The site on 6,7-dimethyl-8-ribityllumazine synthase poses a problem of mixed chemistry. A helix lies beside an exposed strand, and their hydrophobic side chains are interspersed with acids and bases, so a binder must cover greasy surface without leaving a buried charge unpaired. The binder here is a nanobody. All the structures and binding outcomes below come from computation, not experiment.

Target sequence: MTIEICKKLHVLIVEARFYDGISDALLTGAVSTLQKAEATYDIVTVPGALEIPGAIAFAEKNSKIYYDGYVALGCVIRGETYHFEIVANDSCRALMDLTIHKHLAIGNGILTVENEKQAWARAKQDEKNKGGFAAQAALCMIALKKRFGEIIKYG

Starting nanobody: QVQLQESGGGLVQAGGSLRLSCAASGYSVSTNRTGWYRQAPGKEREFVAAISKDGITTYADSVKGRFTISRDNAKNTVYLQMNSLKPEDTAVYYCAALVYIDAIGRMYWGQGTQVTVSS

A model of the two together, with the target as the first chain:
């Protein structure tokens, strides 16, 4: 007789792969962190950082797959135009809106940097490991959300 | 159903070479990202190399210049040529694929093949 005692966490990683190498480093850090926590995960790739919040929103409306939390991965490197500031600010604000208004556990791993050297320093697993940090933040927020649910629960 | 079968592992002396193969079924290596990961005893599984649907290759810093990933679309197989092997390359090597179904990607893993590099 087998009794299923616990349910592993299931996380959606939403990544923008504008810079493939940096994206691979971010993803490796995030996957390593989730695997260490024995969480399962799905991955969705979108064209750019501005599409990440929408993908999370779409996933939240899909009743077929339940996600305990989300990890956003991307890299925005400053160019010569105002476009960098639009992408960096609006992607972050949209993730905050989802967190606050939809009560989602989201780890933000969208790098907003001045150059590629800064991006690599943040993405590499043996340096700042921001992909791993974002996954850990998601896990922490999942745990916090569940903890408040247990405290409020009647029964 | 997606299946990945690794082969080509073994024991080799430092400085030697091995070629790993990953025979894939249930998806096409020409339209999905396939790569290699490794895990040494007591350590986290780490990224080694990957090849995208467009043929773009990515490598971990620790293996750049020594390892080469390639694929044969007709055989639906991905290869990892490992040269100038070092004892720290000793690990179980896993083939992994990111396969999309209805825009949702899932990671699929092979059973792994042992690579042991002796001093």
């Amino acid at each position: 007789m087998t009794i299923e005692i616990c349910k592993k966490l299931h996380v959606l990683i939403v990544e923008a792969r504008f810079y493939d190498g940096i994206s691979d480093a971010l993803l490796t850090g995030a996957v390593s962190t989730l695997q260490k926590a024995e969480a399962t995960y799905d991955i969705v790739t979108v064209p750019g950082a501005l599409e990440i919040p929408g993908a999370i929103a779409f996933a939240e409306k899909n009743s077929k797959i339940y996600y305990d939390g989300y990890v956003a991965l991307g890299c925005v490197i400053r160019g010569e135009t105002y476009h960098f500031e639009i992408v960096a600010n609006d992607s972050c604000r949209a993730l905050m809106d989802l967190t606050i208004h939809k009560h989602l556990a989201i780890g933000n791993g969208i790098l907003t940097v001045e150059n590629e050297k800064q991006a690599w320093a943040r993405a590499k697993q043996d340096e700042k490991n921001k992909g791993g940090f974002a996954a850990q933040a998601a896990l922490c927020m999942i745990a916090l959300k569940k903890r408040f649910g247990e405290i409020i629960k009647y029964g | 159903q997606v299946q990945l079968q690794e082969s080509g592992g073994g024991l080799v002396q430092a400085g030697g070479s091995l070629r790993l193969s990953c025979a894939a079924s249930g998806y096409s290596v020409s339209t999905n990202r396939t790569g290699w990961y490794r895990q040494a005893p007591g350590k986290e599984r780490e990224f080694v190399a990957a090849i995208s649907k467009d043929g773009i290759t990515t490598y971990a810093d620790s293996v750049k210049g020594r390892f080469t990933i390639s694929r044969d679309n007709a055989k639906n197989t991905v290869y990892l040529q490992m040269n100038s092997l070092k004892p720290e390359d000793t690990a179980v090597y896993y083939c992994a694929a990111l396969v999309y179904i209805d825009a949702i990607g899932r990671m699929y893993w092979g059973q792994g093949t042992q690579v042991t590099v002796s001093s």

Numbering is sequential along each chain and follows no antibody scheme. Each candidate is built from and compared with the current lead, initially the starting nanobody.

## Candidate 1: R33P and I104K

The binder's Arg33, in CDR1, forms a salt bridge with target Asp24 and sits near the like charge of target Arg17. Its Ile104, in CDR3, rests against target Asp42. The R33P/I104K variant is predicted to lose affinity and has no reliable docking arrangement. Removing the salt bridge may contribute, but the two mutations cannot be separated.

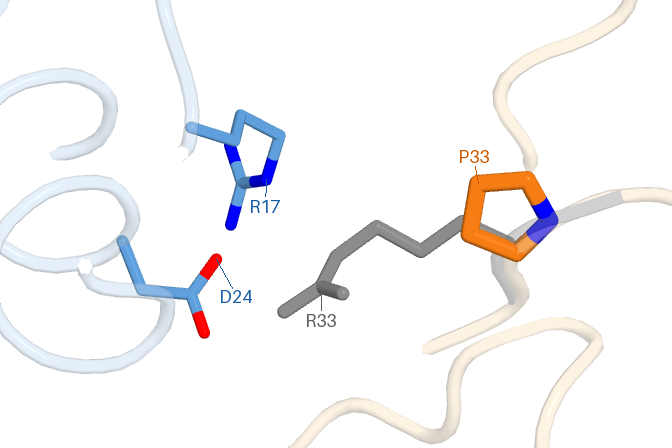
R33P laid onto the earlier pose near target Arg17 and Asp24, with the old side chain gray, the new one orange and target residues blue. These views use one predicted model apiece and draw its polar contacts as dashes; only those that persist from model to model count as bonds in the text.

## Candidate 2: R33Y and T58I

These mutations replace two partners of target Asp24: binder Arg33 and the hydrogen-bonding Thr58 of CDR2. The variant is expected to perform worse than the current lead. No clear pose emerges, plausibly because the carboxylate loses both polar partners.

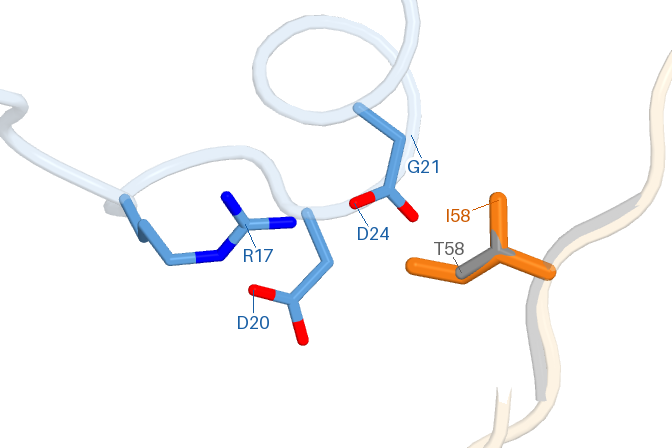
T58I laid onto the earlier pose, with target Arg17, Asp20, Gly21 and Asp24.

## Candidate 3: G105I

Gly105, in the binder's CDR3, makes a main-chain hydrogen bond with the backbone of target Ile43. The computed binding call for G105I is a gain. Isoleucine keeps that bond and adds side-chain contact with Ile43, probably because a greasy, β-branched residue suits this strand pairing. Nearby, binder Leu98 trades target Ile43 for Leu27, binder Met107 reaches target Val31, and binder Tyr100 loses its hydrogen bond to target Thr45. G105I is carried forward.

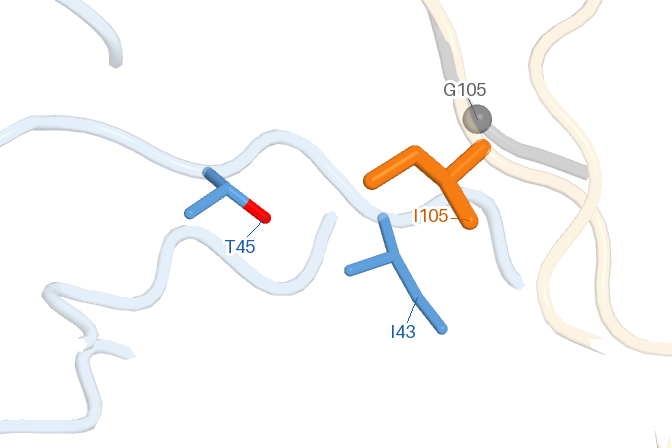
G105I with target Ile43 and Thr45.

## Candidate 4: R106F

The next CDR3 residue, Arg106, lies against target Asp42 and forms a salt bridge with it. With R106F, predicted engagement of the target wanes sharply, and the nanobody cannot be placed with confidence. A phenyl ring offers bulk but presumably cannot replace the charge pair.

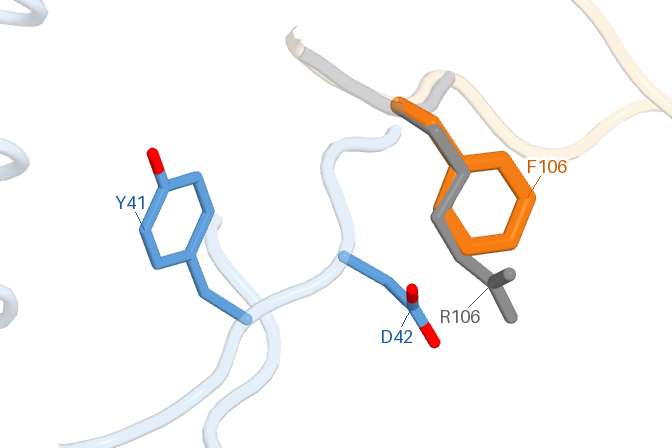
R106F laid onto the earlier pose, with target Tyr41 and Asp42.

## Candidate 5: R33K

Lysine replaces binder Arg33, the salt-bridge partner of target Asp24. The R33K variant is predicted to lose a great deal of affinity, and its placement is uncertain. Since the charge is retained, the position probably needs arginine's reach or its flat, multiply hydrogen-bonding guanidinium group.

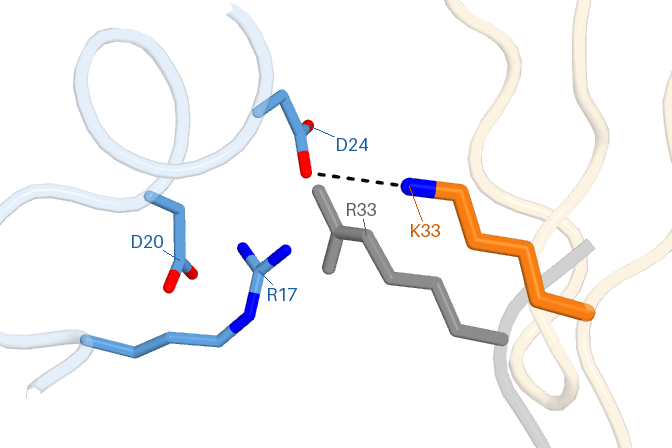
R33K with target Arg17, Asp20 and Asp24.

## Candidate 6: S28T

Binder Ser28, in CDR1, makes no consistent contact with the target. In the predictions, the S28T variant performs far better than the current lead. Threonine has no steady partner either. Elsewhere, binder Met107 and Trp109 gain contact with target Tyr41 and Gln35, while hydrogen bonds to target Ser32 and Gln125 and packing against Leu27 are lost. These shifts do not readily explain so large a gain, though the extra methyl might steady the loop. S28T is kept.

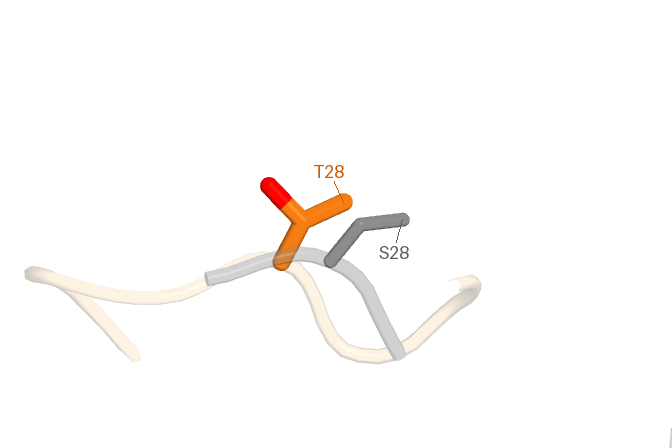
S28T, with no target residue close enough to be drawn.

## Candidate 7: I104L

Binder Ile104, which leans on target Asp42, becomes its isomer leucine. The computed call for I104L is a large loss, with no dependable pose. Size and greasiness hardly change, so branching at the β-carbon may matter, either for fit or for keeping CDR3 extended.

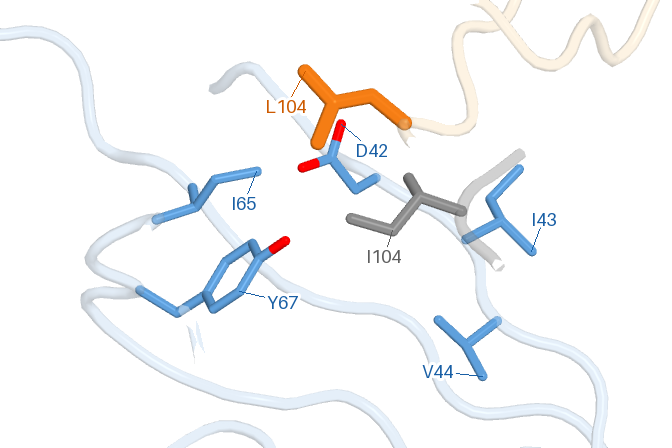
I104L laid onto the earlier pose, with target Asp42, Ile43, Val44, Ile65 and Tyr67.

## Candidate 8: A50F and L98S

The binder's Ala50, in CDR2, just grazes target Asp24, and its Leu98, in CDR3, now only brushes target Leu27 and Ile43. Modelled engagement falls steeply with A50F/L98S, and no convincing complex forms. The ring could crowd Asp24, or serine could leave the hydrophobic pair uncovered; neither effect is isolated.

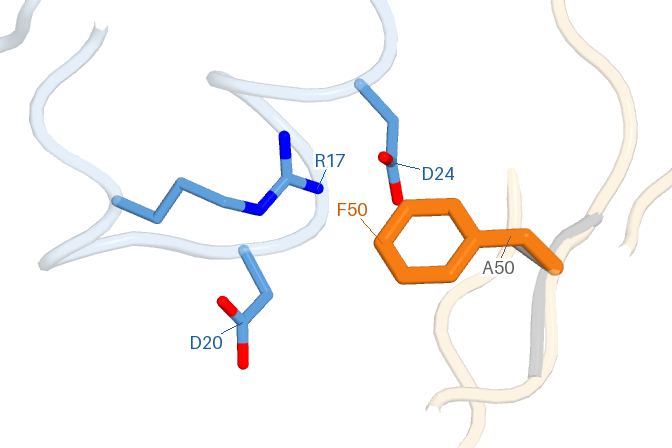
A50F laid onto the earlier pose, with target Arg17, Asp20 and Asp24.

## Candidate 9: R33T

In the current lead, Arg33 pairs with target Glu15 and lies against target Arg17. The R33T variant is expected to lose much of its affinity, and its docking is unresolved. Short, neutral threonine probably cannot reach or compensate the acid.

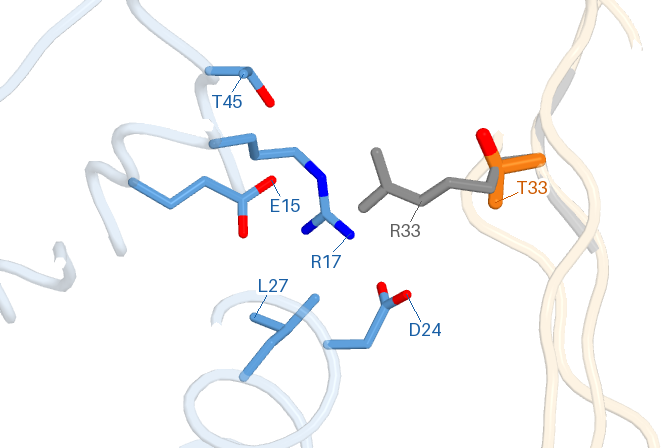
R33T laid onto the earlier pose, with target Glu15, Arg17, Asp24, Leu27 and Thr45.

## Candidate 10: L98F and I104V

Both mutations fall in CDR3, where Leu98 lightly touches target Leu27 and Ile43, and Ile104 meets target Asp42. The variant is predicted to perform better than the current lead. Binder Phe98 now sits against both Leu27 and Ile43, while Val104 keeps Asp42 and adds target Val44. Framework hydrogen bonds to target Ser32 and Gln125 return, though some packing against Gly21 and Lys124 goes. The ring probably fills spare room while valine preserves β-branching. Neither can take sole credit, and both are carried forward.

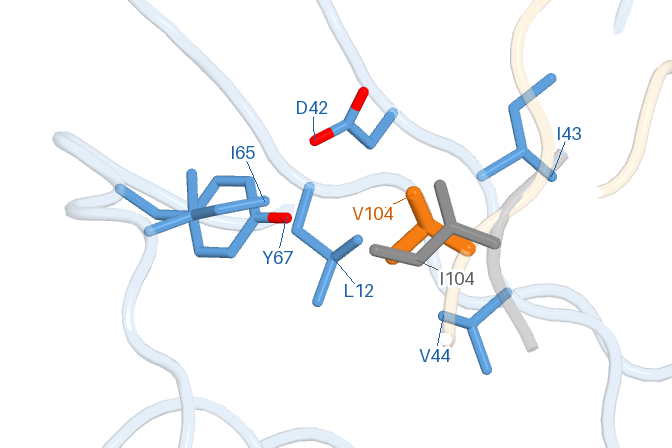
I104V with target Leu12, Asp42, Ile43, Val44, Ile65 and Tyr67.

## Candidate 11: R33Y and F98L

Binder Arg33 now bridges target Glu15 and Asp24, and binder Phe98 covers target Leu27 and Ile43. The predicted call for R33Y/F98L is a large loss. The nanobody docks differently, with Tyr33 against target Asp24 and Thr28, and Leu98 against those two and Leu27. These contacts seem a poor exchange for the salt bridges and aromatic packing.

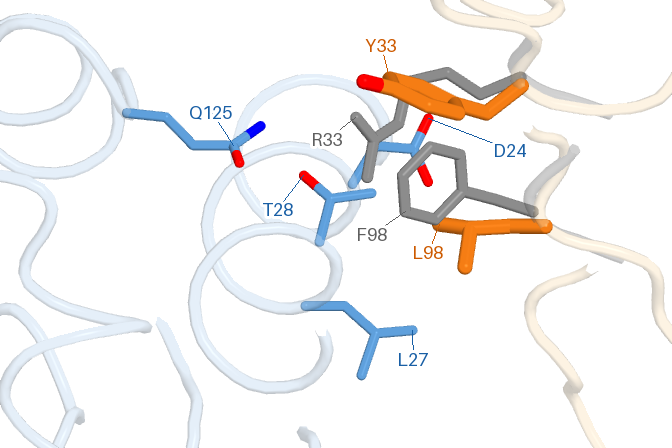
R33Y and F98L, the old binder laid onto the new pose, with target Asp24, Leu27, Thr28 and Gln125.

## Candidate 12: R33G

R33G removes the binder side chain that links target Glu15 and Asp24. Computed engagement drops heavily, leaving no trustworthy pose. Glycine offers the acids no countercharge and may also loosen CDR1.

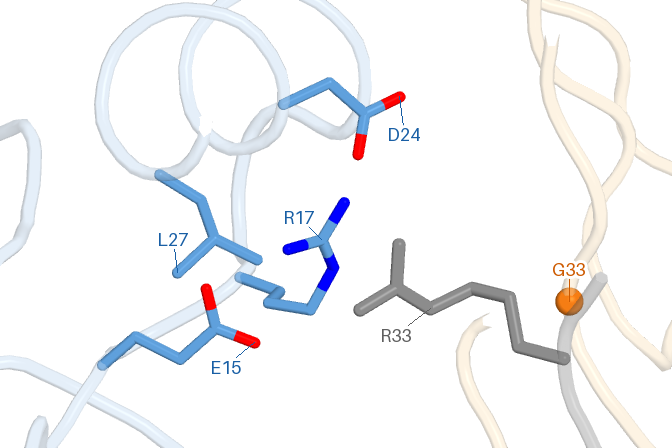
R33G with target Glu15, Arg17, Asp24 and Leu27.

## Candidate 13: F98I

Isoleucine replaces the binder ring lying over target Leu27 and Ile43. The F98I variant is predicted to bind far more weakly and finds no well-defined position. Hydrophobicity alone appears insufficient, since a shorter, branched side chain probably cannot span both residues.

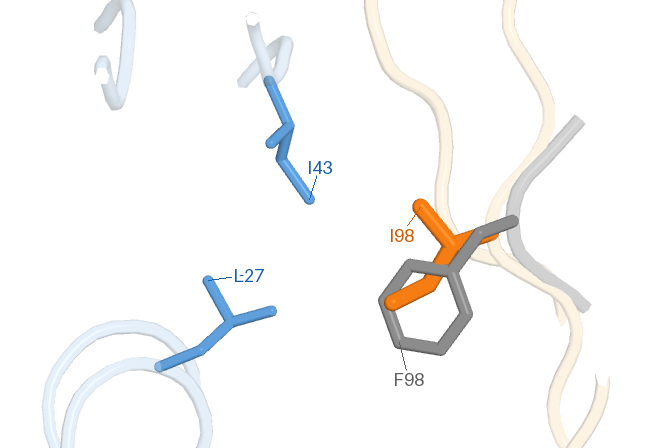
F98I laid onto the earlier pose, with target Leu27 and Ile43.

## Candidate 14: R106H

Histidine replaces binder Arg106, the charged partner of target Asp42. The R106H variant is expected to perform far worse than the current lead, and its binding mode is unclear. Histidine is shorter and mostly neutral, so, like phenylalanine, it probably fails to sustain the salt bridge.

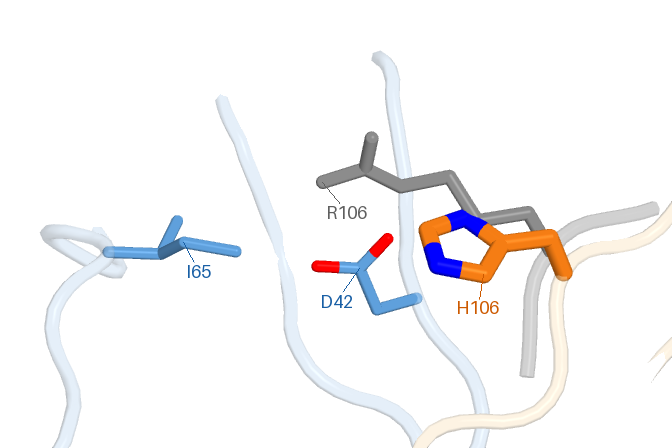
R106H with target Asp42 and Ile65.

## Candidate 15: R33Y

Tyrosine again replaces binder Arg33 between target Glu15 and Asp24, this time as the only mutation. The computed call is a large loss, without a credible pose. R33Y is thus damaging by itself, presumably because a neutral phenol cannot balance the carboxylates.

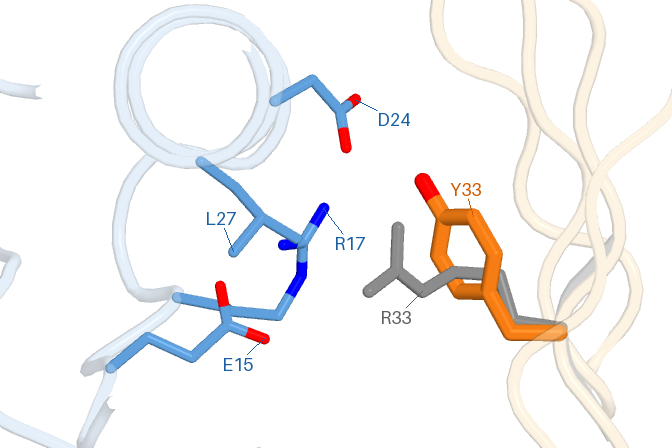
R33Y laid onto the earlier pose, with target Glu15, Arg17, Asp24 and Leu27.

## Candidate 16: T58K

Binder Thr58 touches target Asp20 and hydrogen-bonds to Asp24. With T58K, predicted engagement weakens greatly. Lysine forms salt bridges with both aspartates, and binder Met107 and Trp109 gain contacts. However, the new charge lies near target Arg17, and the salt bridges from binder Arg33 to target Glu15 and binder Asp61 to target Lys124 disappear. An extra cation seems to disturb the existing network more than its own ion pairs repay.

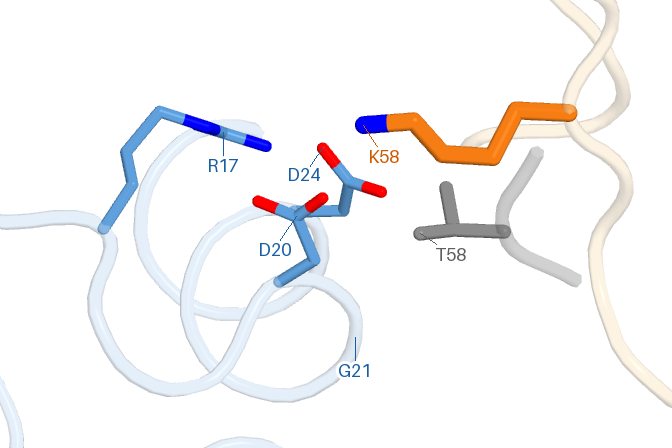
T58K with target Arg17, Asp20, Gly21 and Asp24.

## Candidate 17: T58H and R106N

Both binder positions face target acids: Thr58 meets Asp20 and Asp24, and Arg106 meets Asp42. The T58H/R106N variant is predicted to suffer a large drop in affinity and cannot be docked reliably. Given the other substitutions at 106, losing arginine could be enough, but the share of T58H is unknown.

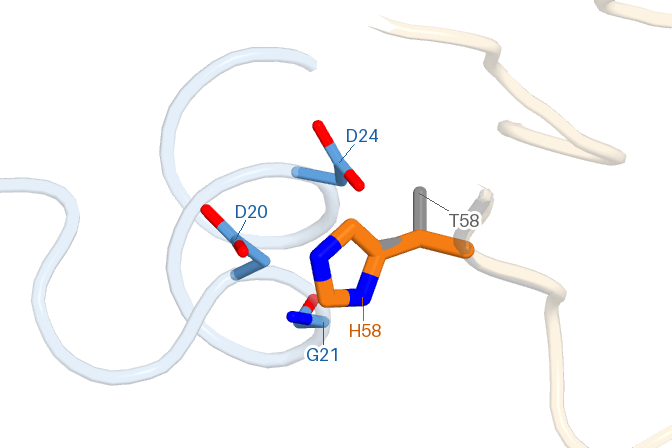
T58H laid onto the earlier pose, with target Asp20, Gly21 and Asp24.

## What the predictions favor

The best design overall is candidate 10, which carries S28T, L98F, I104V and G105I and is predicted to bind far better than the start, with a confidently modelled interface.

Final nanobody: QVQLQESGGGLVQAGGSLRLSCAASGYTVSTNRTGWYRQAPGKEREFVAAISKDGITTYADSVKGRFTISRDNAKNTVYLQMNSLKPEDTAVYYCAAFVYIDAVIRMYWGQGTQVTVSS

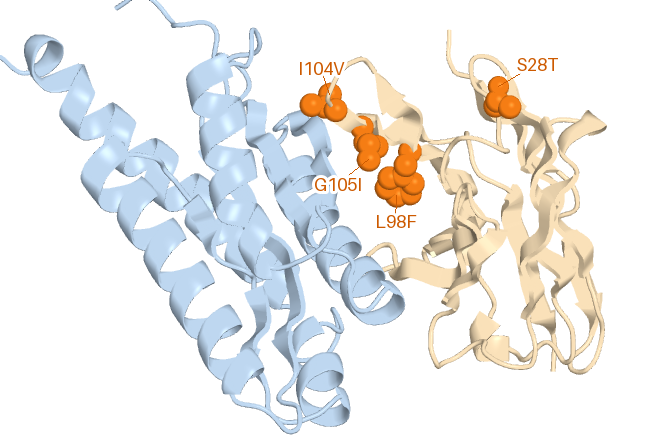
The final complex, with the target pale blue, the binder pale orange and side chains that differ from the start as orange spheres.

Opposite the target's acids, the predictions favor specific partners: binder Arg33 for Glu15 and Asp24, Arg106 for Asp42, and a small hydroxyl-bearing Thr58 for Asp24. The framework adds salt bridges from Glu44 to target Lys36 and from Asp61 to target Lys124, while its Tyr37 and Phe47 cover target Thr28, though none of these framework positions is varied.

Along the target's strand and the adjoining helix, they favor hydrophobic residues of particular shapes: an aromatic ring at binder position 98 over Leu27 and Ile43, a β-branched residue at 104 beside Asp42 and Val44, and isoleucine at 105, meeting Ile43 through both backbone and side chain. Threonine is also preferred at binder position 28, for reasons the contacts leave open.

The predictions argue against replacing either arginine, even with lysine at 33, against adding positive charge at 58, and against leucine at 104 or isoleucine at 98. At this site, matching charge or greasiness appears to help only when the side chain's reach and shape fit as well.